The target was excisionase from Enterobacterales, and the binder was a nanobody, numbered sequentially along its chain rather than by an antibody scheme.

Target sequence: MINLDCIPISAYCQYTGESVEAINKRLQRQFWIEGVHVLKVNGAKERWIDLVEVSKWARRNKMNLSSLGG

Starting nanobody: ELQLVESGGGLVQAGGSLTVSCAASGDIIGILIMGWSRQAPGKERELVAEITLLGDTNYADTVKGRFTISRDNAKNTLYLQMNSLKPEDTAMYYCAAITAVTGYAVVHWGQGTQVTVSG

Here is the predicted structure of the unmutated complex.
Amino acid sequence: MINLDCIPISAYCQYTGESVEAINKRLQRQFWIEGVHVLKVNGAKERWIDLVEVSKWARRNKMNLSSLGG
Amino acid sequence: ELQLVESGGGLVQAGGSLTVSCAASGDIIGILIMGWSRQAPGKERELVAEITLLGDTNYADTVKGRFTISRDNAKNTLYLQMNSLKPEDTAMYYCAAITAVTGYAVVHWGQGTQVTVSG
Repeated sequence: MINLDCIPISAYCQYTGESVEAINKRLQRQFWIEGVHVLKVNGAKERWIDLVEVSKWARRNKMNLSSLGG
Repeated sequence: ELQLVESGGGLVQAGGSLTVSCAASGDIIGILIMGWSRQAPGKERELVAEITLLGDTNYADTVKGRFTISRDNAKNTLYLQMNSLKPEDTAMYYCAAITAVTGYAVVHWGQGTQVTVSG
């Protein structure tokens, strides 16, 4: 059984409205890390999202738009 | 554009209860964390409660056991149930959402709803 901290990538995309392509781009650019935020689970038909790690990422990387100019 | 609109604030007597709501609309894609913060006159804004996609919650110590954050996934609406209210809970209550973009997360704020607790 997968614990409550992880969900299939399809469920993540359904809940957030994000596309799989957006997630793949984030991984390609190394903003999210394979084996940390996105997991391949042996025997599973799709990748999984570790929501604890994604939440940590969001808190560490959040910005107000005005600070981007700084 | 993500829009957050709070409602449900008002005047309530100490020991009473109140629910404030936050409706999310517009560009709701990528919301990872939603939460409530509050700001009393002359004080800094402080985190009150937050909730993740899995429903994991975090509360400020000052409200733990009295306040409950929840989310109605069908309505894209965030709630804060406030029980056993005290005069020190008086503040403007702000809804926030943290959304993912490619390399960052962005914080969005609502306009706030006033909660006033009279002794």

Every structure and verdict below came from computed predictions, not from measurements.

## Candidate 1: position 30

The first swap was glycine 30 to leucine in the binder's CDR1, where the glycine made a backbone-to-backbone hydrogen bond with target Thr16. The variant was annotated as sharply lowering predicted affinity relative to the starting design, which remained the incumbent.

The binder could no longer be placed reliably on the target. Glycine needs little room and allows unusual backbone angles, and either property may have mattered this close to the target's main chain.

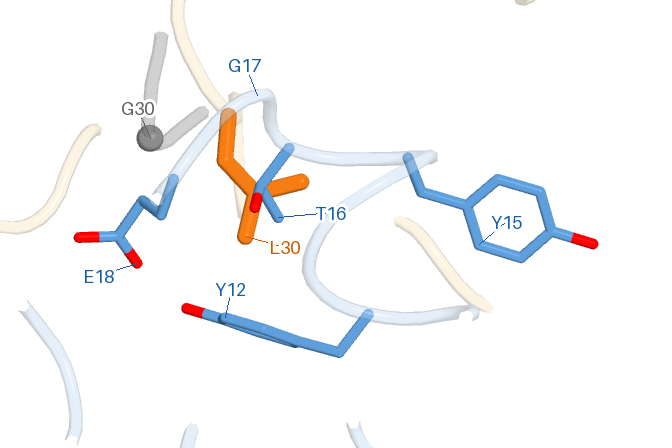
Glycine 30 to leucine, laid onto the earlier design's pose, with the old residue in gray, the new one in orange and target residues including Thr16, Gly17 and Glu18 in blue. Dashes in these pictures mark polar contacts in a single prediction; the text counts only contacts that most of the models share.

## Candidate 2: position 105

Alanine 105 to tryptophan altered a CDR3 residue that lay against target Ala58 and Lys62 and shared backbone hydrogen bonds with Asn61 and Met63. The modelled interaction lost a great deal of strength against the incumbent.

No dependable pose emerged. With the two backbones so close, there was probably no space for an indole ring.

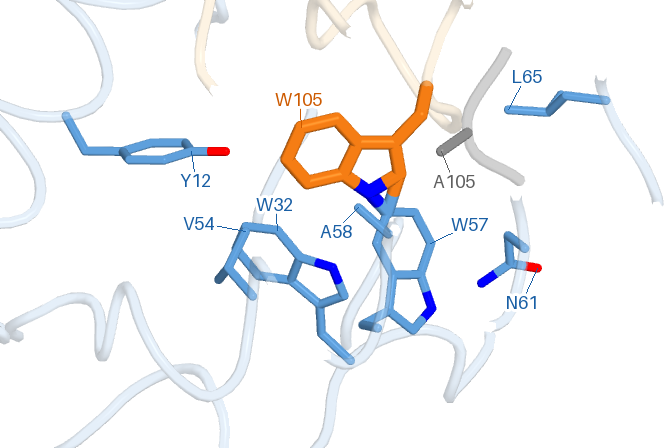
Alanine 105 to tryptophan, with target residues including Trp57, Ala58 and Asn61.

## Candidate 3: position 101

Next came valine 101 to alanine in CDR3, where the valine's backbone was hydrogen-bonded to target Arg26. Carrying this swap, the binder was predicted to form a stronger interaction than the incumbent, and Ala101 was carried forward.

Alanine made the same hydrogen bond, so the contacts did not explain the gain.

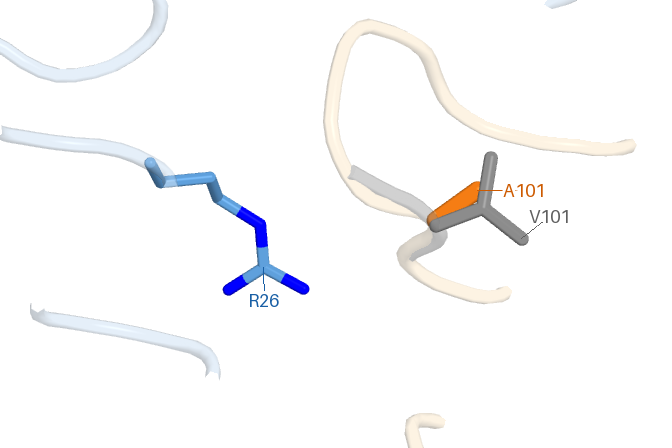
Valine 101 to alanine, beside target Arg26.

## Candidate 4: position 56

Aspartate 56 to arginine reversed the charge of a CDR2 residue that sat near target Asp5. The swap appeared to improve predicted binding, and this candidate became the incumbent.

Arg56 formed a salt bridge with target Asp5. Neighboring carboxylates repel, so the benefit may have come from removing the binder's negative charge at least as much as from making the new pair.

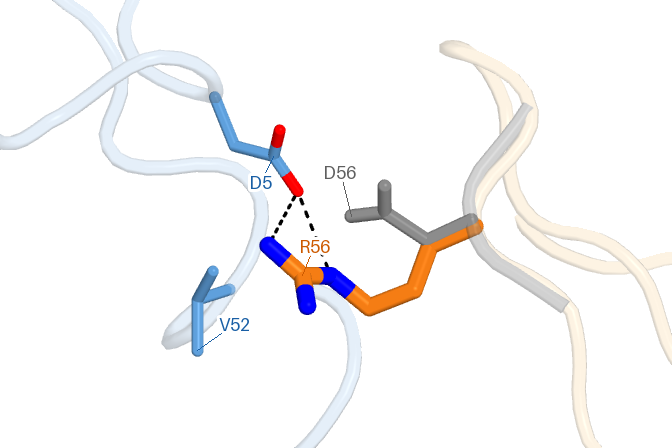
Aspartate 56 to arginine, with target Asp5 and Val52.

## Candidate 5: position 102

In CDR3, threonine 102 to aspartate replaced a residue that rested on target Lys25 and Phe31 and made a backbone hydrogen bond to Arg26. With this swap, the modelled complex seemed more loosely bound, and the incumbent stayed.

Asp102 kept only the contact with target Phe31. In this version of the loop it found no salt bridge, so there was apparently nothing to repay the lost contacts.

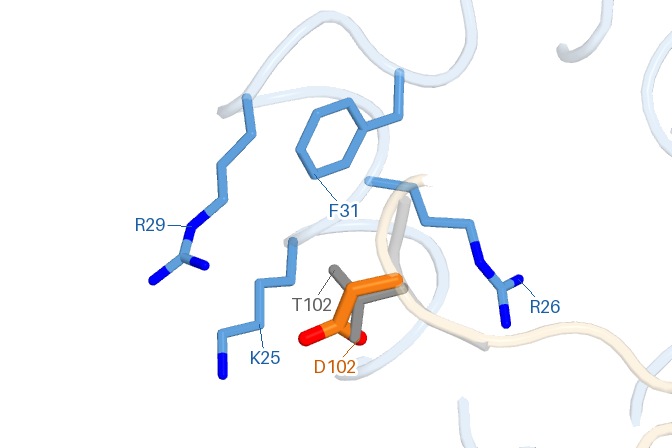
Threonine 102 to aspartate, with target Lys25, Arg26, Arg29 and Phe31.

## Candidate 6: position 29

Isoleucine 29 to serine shortened a CDR1 side chain that leaned on target Gly17 and Glu18. In the prediction, the variant engaged the target less strongly than the incumbent did and was set aside.

Ser29 only grazed target Thr16 and Gly17. A small polar group probably could not cover the stretch of surface that isoleucine had covered.

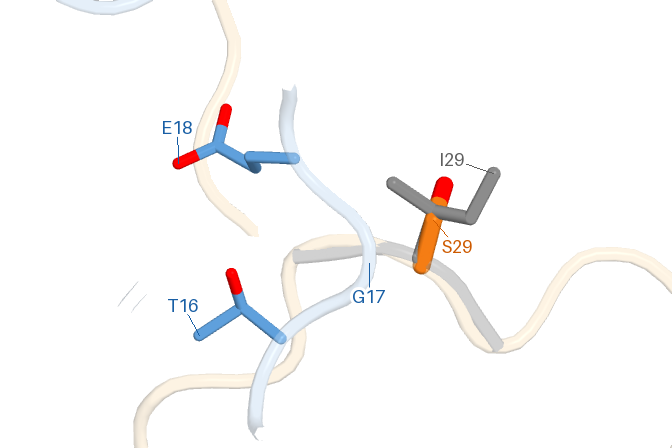
Isoleucine 29 to serine, with target Thr16, Gly17 and Glu18.

## Candidate 7: positions 102 and 103

This candidate combined threonine 102 to aspartate with glycine 103 to leucine. Thr102 contacted target Lys25, Arg26 and Phe31, while Gly103 only brushed Phe31 and Trp57. The variant was annotated as enhancing predicted affinity, and both swaps entered the incumbent.

Leu103 settled against target Lys25, Arg29 and Phe31, and Asp102 formed a salt bridge with Lys25 while keeping the backbone bond to Arg26. Binder Leu32 and Ala100 gained packing on target Trp57, as did binder Ile98 on target Ala58. Hydrogen bonds from binder Ala101, Ala105 and Trp109 to target Arg26, Asn61 and Asn64, respectively, were lost.

Since the aspartate alone had been unfavorable in the same background, adding leucine made the difference. It likely anchored the loop on the aromatic ring and the hydrocarbon stems of the basic residues, positioning the aspartate to pair.

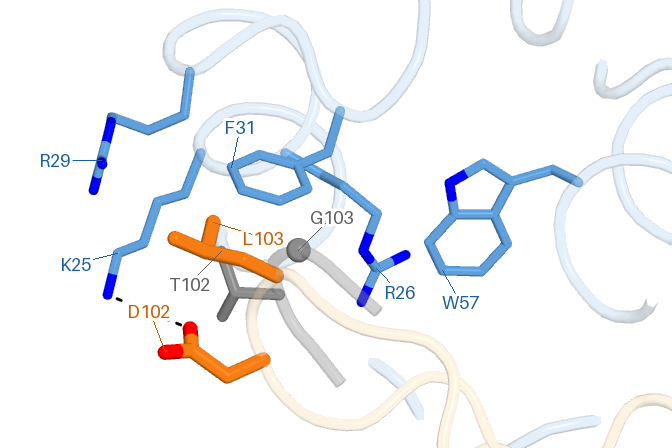
Threonine 102 to aspartate and glycine 103 to leucine, with target Lys25, Arg26, Arg29, Phe31 and Trp57.

## Candidate 8: positions 56 and 105

Arginine 56 to serine was paired with alanine 105 to glycine. Arg56 touched target Asn3 and bridged to Asp5; Ala105 now nestled against target Trp57, Ala58 and Lys62, with a backbone bond to Met63. The computed interaction lost much of its strength against the incumbent.

Ser56 had no lasting contact, and Gly105 merely skimmed target Trp57 and Asn61. Binder Asp102 lost its salt bridge, although Ala100 gained a backbone bond to target Arg26. Removing the alanine's methyl group may have loosened CDR3, but neither swap was tested alone.

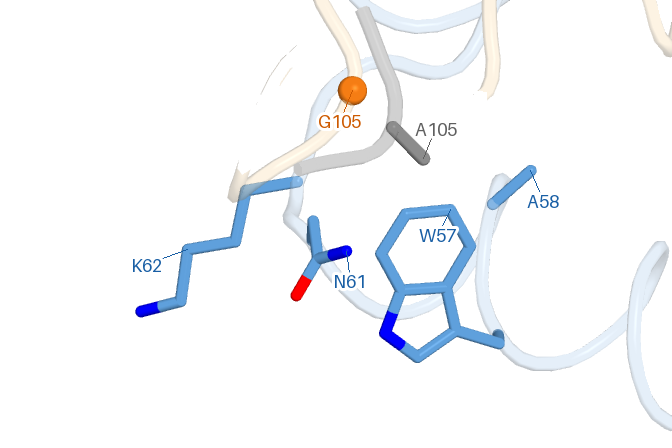
Alanine 105 to glycine, with target Trp57, Ala58, Asn61 and Lys62.

## Candidate 9: positions 28 and 100

Isoleucine 28 to leucine came with alanine 100 to valine. Ile28 scarcely reached target Thr16, and Ala100 sat on target Trp57. Carrying both swaps, the binder formed a predicted interaction that roughly matched the incumbent's, and neither was kept.

Leu28 stayed at the margin. Val100 held target Trp57 and added Glu18 and Arg26, while binder Leu32 lost its own contact with that tryptophan. The gains and the loss may have cancelled out.

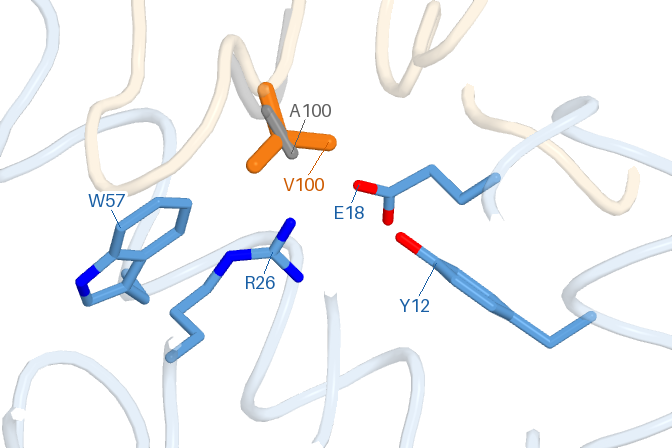
Alanine 100 to valine, with target Tyr12, Glu18, Arg26 and Trp57.

## Candidate 10: position 103

Leucine 103 to serine changed the side chain lying across target Lys25, Arg29 and Phe31. With serine there, the modelled complex seemed far more loosely bound than the incumbent.

Ser103 retained only target Phe31, and binder Tyr104 lost its contact with that ring. The backbone bond from binder Ala101 to target Arg26 returned but did not compensate. This supported the idea that leucine's nonpolar bulk held this part of the loop in place.

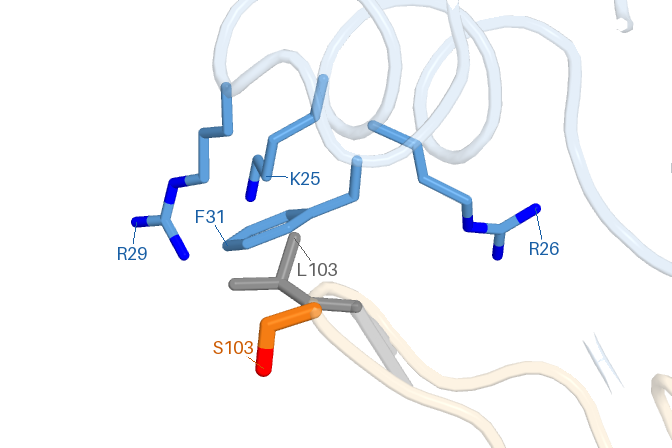
Leucine 103 to serine, with target Lys25, Arg26, Arg29 and Phe31.

## Candidate 11: position 31

Isoleucine 31 to tyrosine enlarged a CDR1 residue that had only a glancing contact with target Thr16. The variant was predicted to engage the target much less strongly than the incumbent did.

Tyr31 found no stable partner. Binder Ile29 also came away from target Gly17 and Glu18, and binder Gly30 lost its hydrogen bond to target Thr16. The isoleucine probably supported the loop's shape, which would let it matter despite hardly meeting the target.

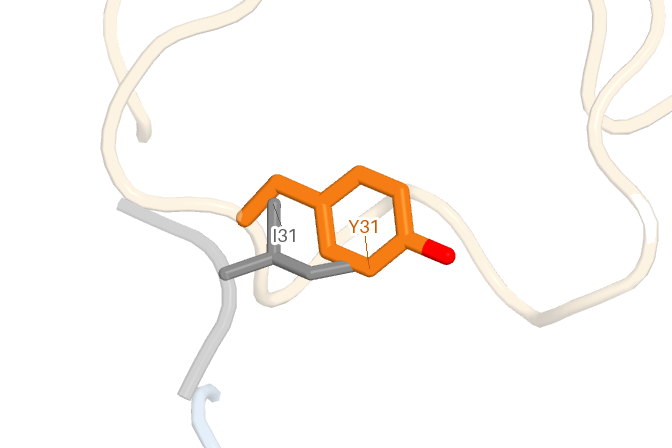
Isoleucine 31 to tyrosine, with no target residue near enough to be drawn.

## Candidate 12: positions 100 and 105

Alanine 100 to asparagine was combined with alanine 105 to aspartate. Both alanines touched target Trp57, and Ala105 also met target Ala58, Lys62 and Met63. The variant was annotated as greatly lowering predicted affinity relative to the incumbent.

Its placement was too uncertain to read contacts from. Burying polar groups against a tryptophan would cost them their surrounding water, a plausible penalty, though either swap could have been responsible.

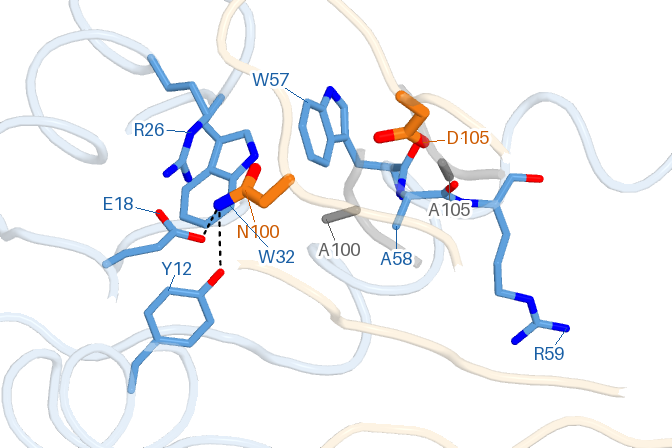
Alanine 100 to asparagine and alanine 105 to aspartate, with target residues including Arg26, Trp57 and Ala58.

## Candidate 13: positions 53 and 56

In CDR2, leucine 53 to glutamine accompanied arginine 56 to leucine. Leu53 sat among target Tyr12, Tyr15, Thr16 and Leu51, while Arg56 contacted target Asn3 and Asp5. The predicted interaction fell far below the incumbent's in strength.

No trustworthy pose was obtained. Glutamine's polar amide may have suited the largely hydrophobic patch poorly, but its effect could not be separated from that of replacing the arginine.

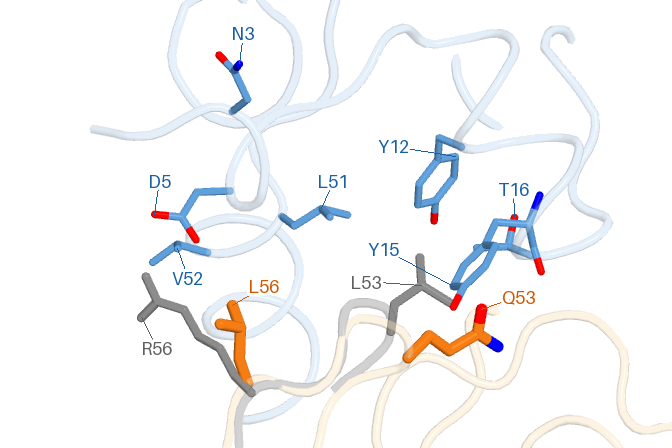
Leucine 53 to glutamine and arginine 56 to leucine, with target residues including Asp5, Tyr12, Tyr15 and Leu51.

## Candidate 14: position 102

Aspartate 102 to glutamate lengthened the residue that made a salt bridge with target Lys25 and a backbone bond to Arg26. The swap appeared to impair predicted binding, so the incumbent kept aspartate.

Glu102 preserved the backbone bond but lost the salt bridge. Its charge was the same, so the extra methylene presumably carried the carboxylate out of position.

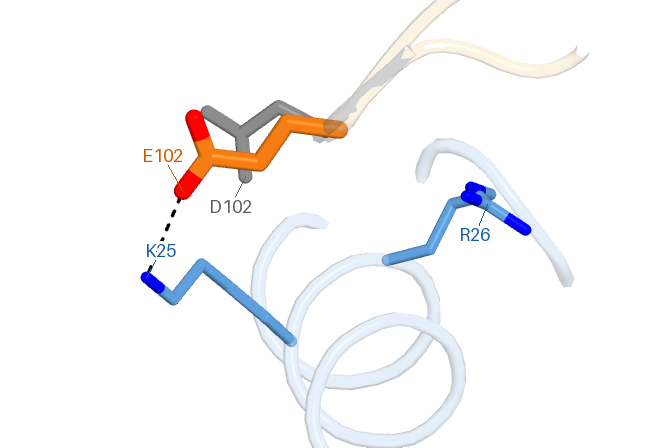
Aspartate 102 to glutamate, with target Lys25 and Arg26.

## Candidate 15: positions 32 and 105

Leucine 32 to tyrosine was tried with alanine 105 to leucine. Leu32 fitted against target Tyr12, Val54 and Trp57, and Ala105 against target Trp57, Ala58 and Lys62, beside its backbone bond to Met63. With both swaps, the computed complex seemed much more loosely bound than the incumbent.

The binder had no reliable position on the target. Both new side chains were larger, so crowding around target Trp57 was a reasonable explanation, although neither swap could be singled out.

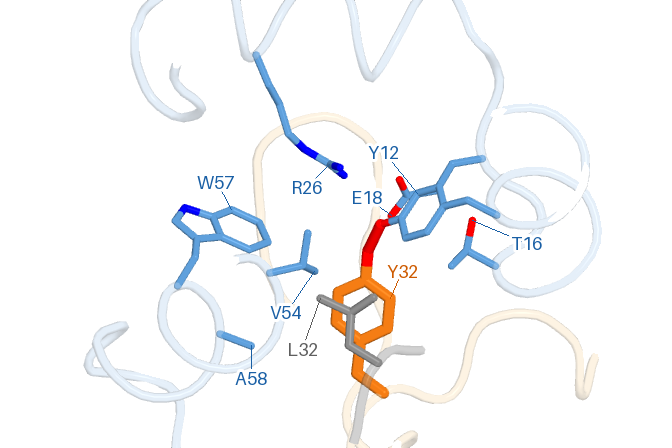
Leucine 32 to tyrosine, with target residues including Tyr12, Val54 and Trp57.

## Candidate 16: positions 53 and 56

Leucine 53 to aspartate was joined by arginine 56 to lysine. The leucine occupied the patch formed by target Tyr12, Tyr15, Thr16 and Leu51, and the arginine reached target Asn3 and Asp5. As modelled, the variant engaged the target far less strongly than the incumbent did.

No pose was firm enough to interpret. Lysine preserved the positive charge, whereas aspartate brought a charge to a mostly nonpolar surface, making it the likelier cause on chemical grounds.

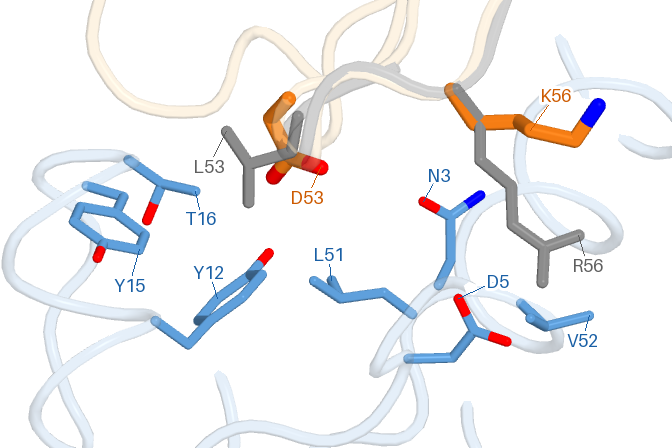
Leucine 53 to aspartate and arginine 56 to lysine, laid onto the earlier design's pose, with target residues including Asp5, Tyr12, Tyr15 and Leu51.

## Candidate 17: position 56

Arginine 56 to lysine was then made alone, at the residue that touched target Asn3 and paired with Asp5. The variant was annotated as roughly preserving predicted affinity, and the incumbent kept arginine.

Lys56 made no persistent target contact, so the salt bridge seemed dispensable. That suggested candidate 4 had benefited mainly from relieving repulsion, and it pointed to Asp53 as the source of the drop in candidate 16.

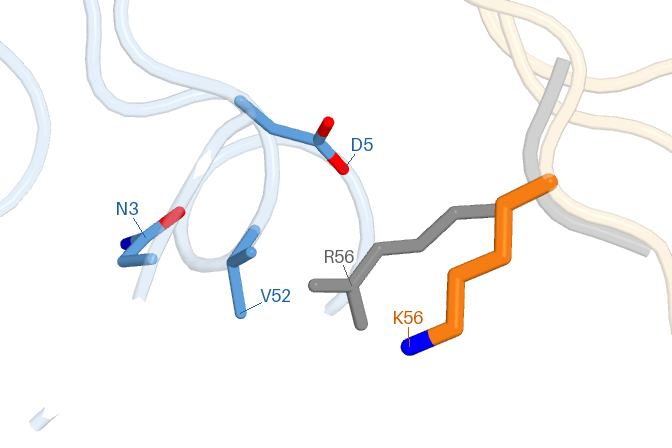
Arginine 56 to lysine, with target Asn3, Asp5 and Val52.

## Candidate 18: position 103

Leucine 103 to arginine placed a long, charged side chain where leucine had covered target Lys25, Arg29 and Phe31. The modelled interaction lost a large part of its strength against the incumbent.

Arg103 kept only target Phe31, and binder Asp102 switched its salt bridge from target Lys25 to Arg29. Binder Ile98 and Tyr104 lost their packing on target Ala58 and Phe31, respectively, while Ala101 regained its backbone bond to target Arg26. Like serine, arginine apparently could not replace leucine's nonpolar fit, and its charge probably suited this basic patch poorly.

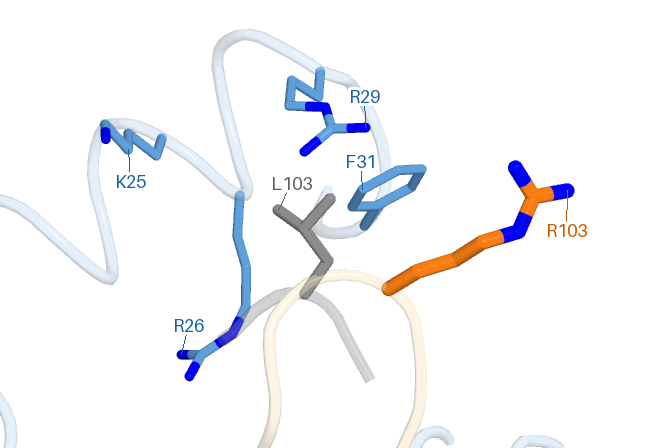
Leucine 103 to arginine, with target Lys25, Arg26, Arg29 and Phe31.

## What the predictions favored

The best design overall was candidate 7, carrying valine 101 to alanine, aspartate 56 to arginine, threonine 102 to aspartate and glycine 103 to leucine. Its interface was modelled with confidence, and its predicted binding was far better than the starting nanobody's.

Final nanobody: ELQLVESGGGLVQAGGSLTVSCAASGDIIGILIMGWSRQAPGKERELVAEITLLGRTNYADTVKGRFTISRDNAKNTLYLQMNSLKPEDTAMYYCAAITAADLYAVVHWGQGTQVTVSG

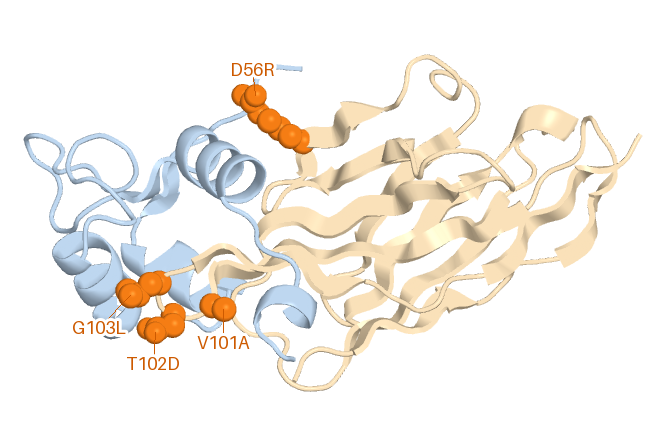
The whole final complex, with the target in pale blue, the binder in pale orange and the side chains that differ from the start as orange spheres.

At the target's basic and aromatic patch of Lys25, Arg26, Arg29 and Phe31, the predictions favored a nonpolar leucine at binder position 103 over glycine, serine or arginine. Beside it, aspartate was preferred to glutamate at 102, but without the leucine it fared worse than threonine. Alanine was preferred to valine at 101.

Around target Trp57 and Ala58, the predictions favored compact nonpolar residues. Every candidate that replaced binder Ala105 fared far worse, though only tryptophan was tested alone. Binder Leu32 and Ala100 shared this surface, and valine seemed tolerable at 100. The backbone bonds from binder Ala105 and Val107 to target Met63, and the salt bridge from binder Glu50 to target Arg59, were present in both the starting and final models, although positions 50 and 107 were never varied.

In CDR2, the preference was for hydrophobic Leu53 against the target's tyrosines, and for arginine or lysine at 56. In CDR1, it was for keeping Ile29 for packing, Gly30 for a close backbone approach and Ile31, probably for loop shape. The predictions argued against bulk at binder positions 30 and 105, tyrosine at 31, polar replacements at 29, 53 and 103, and a negative charge facing target Asp5.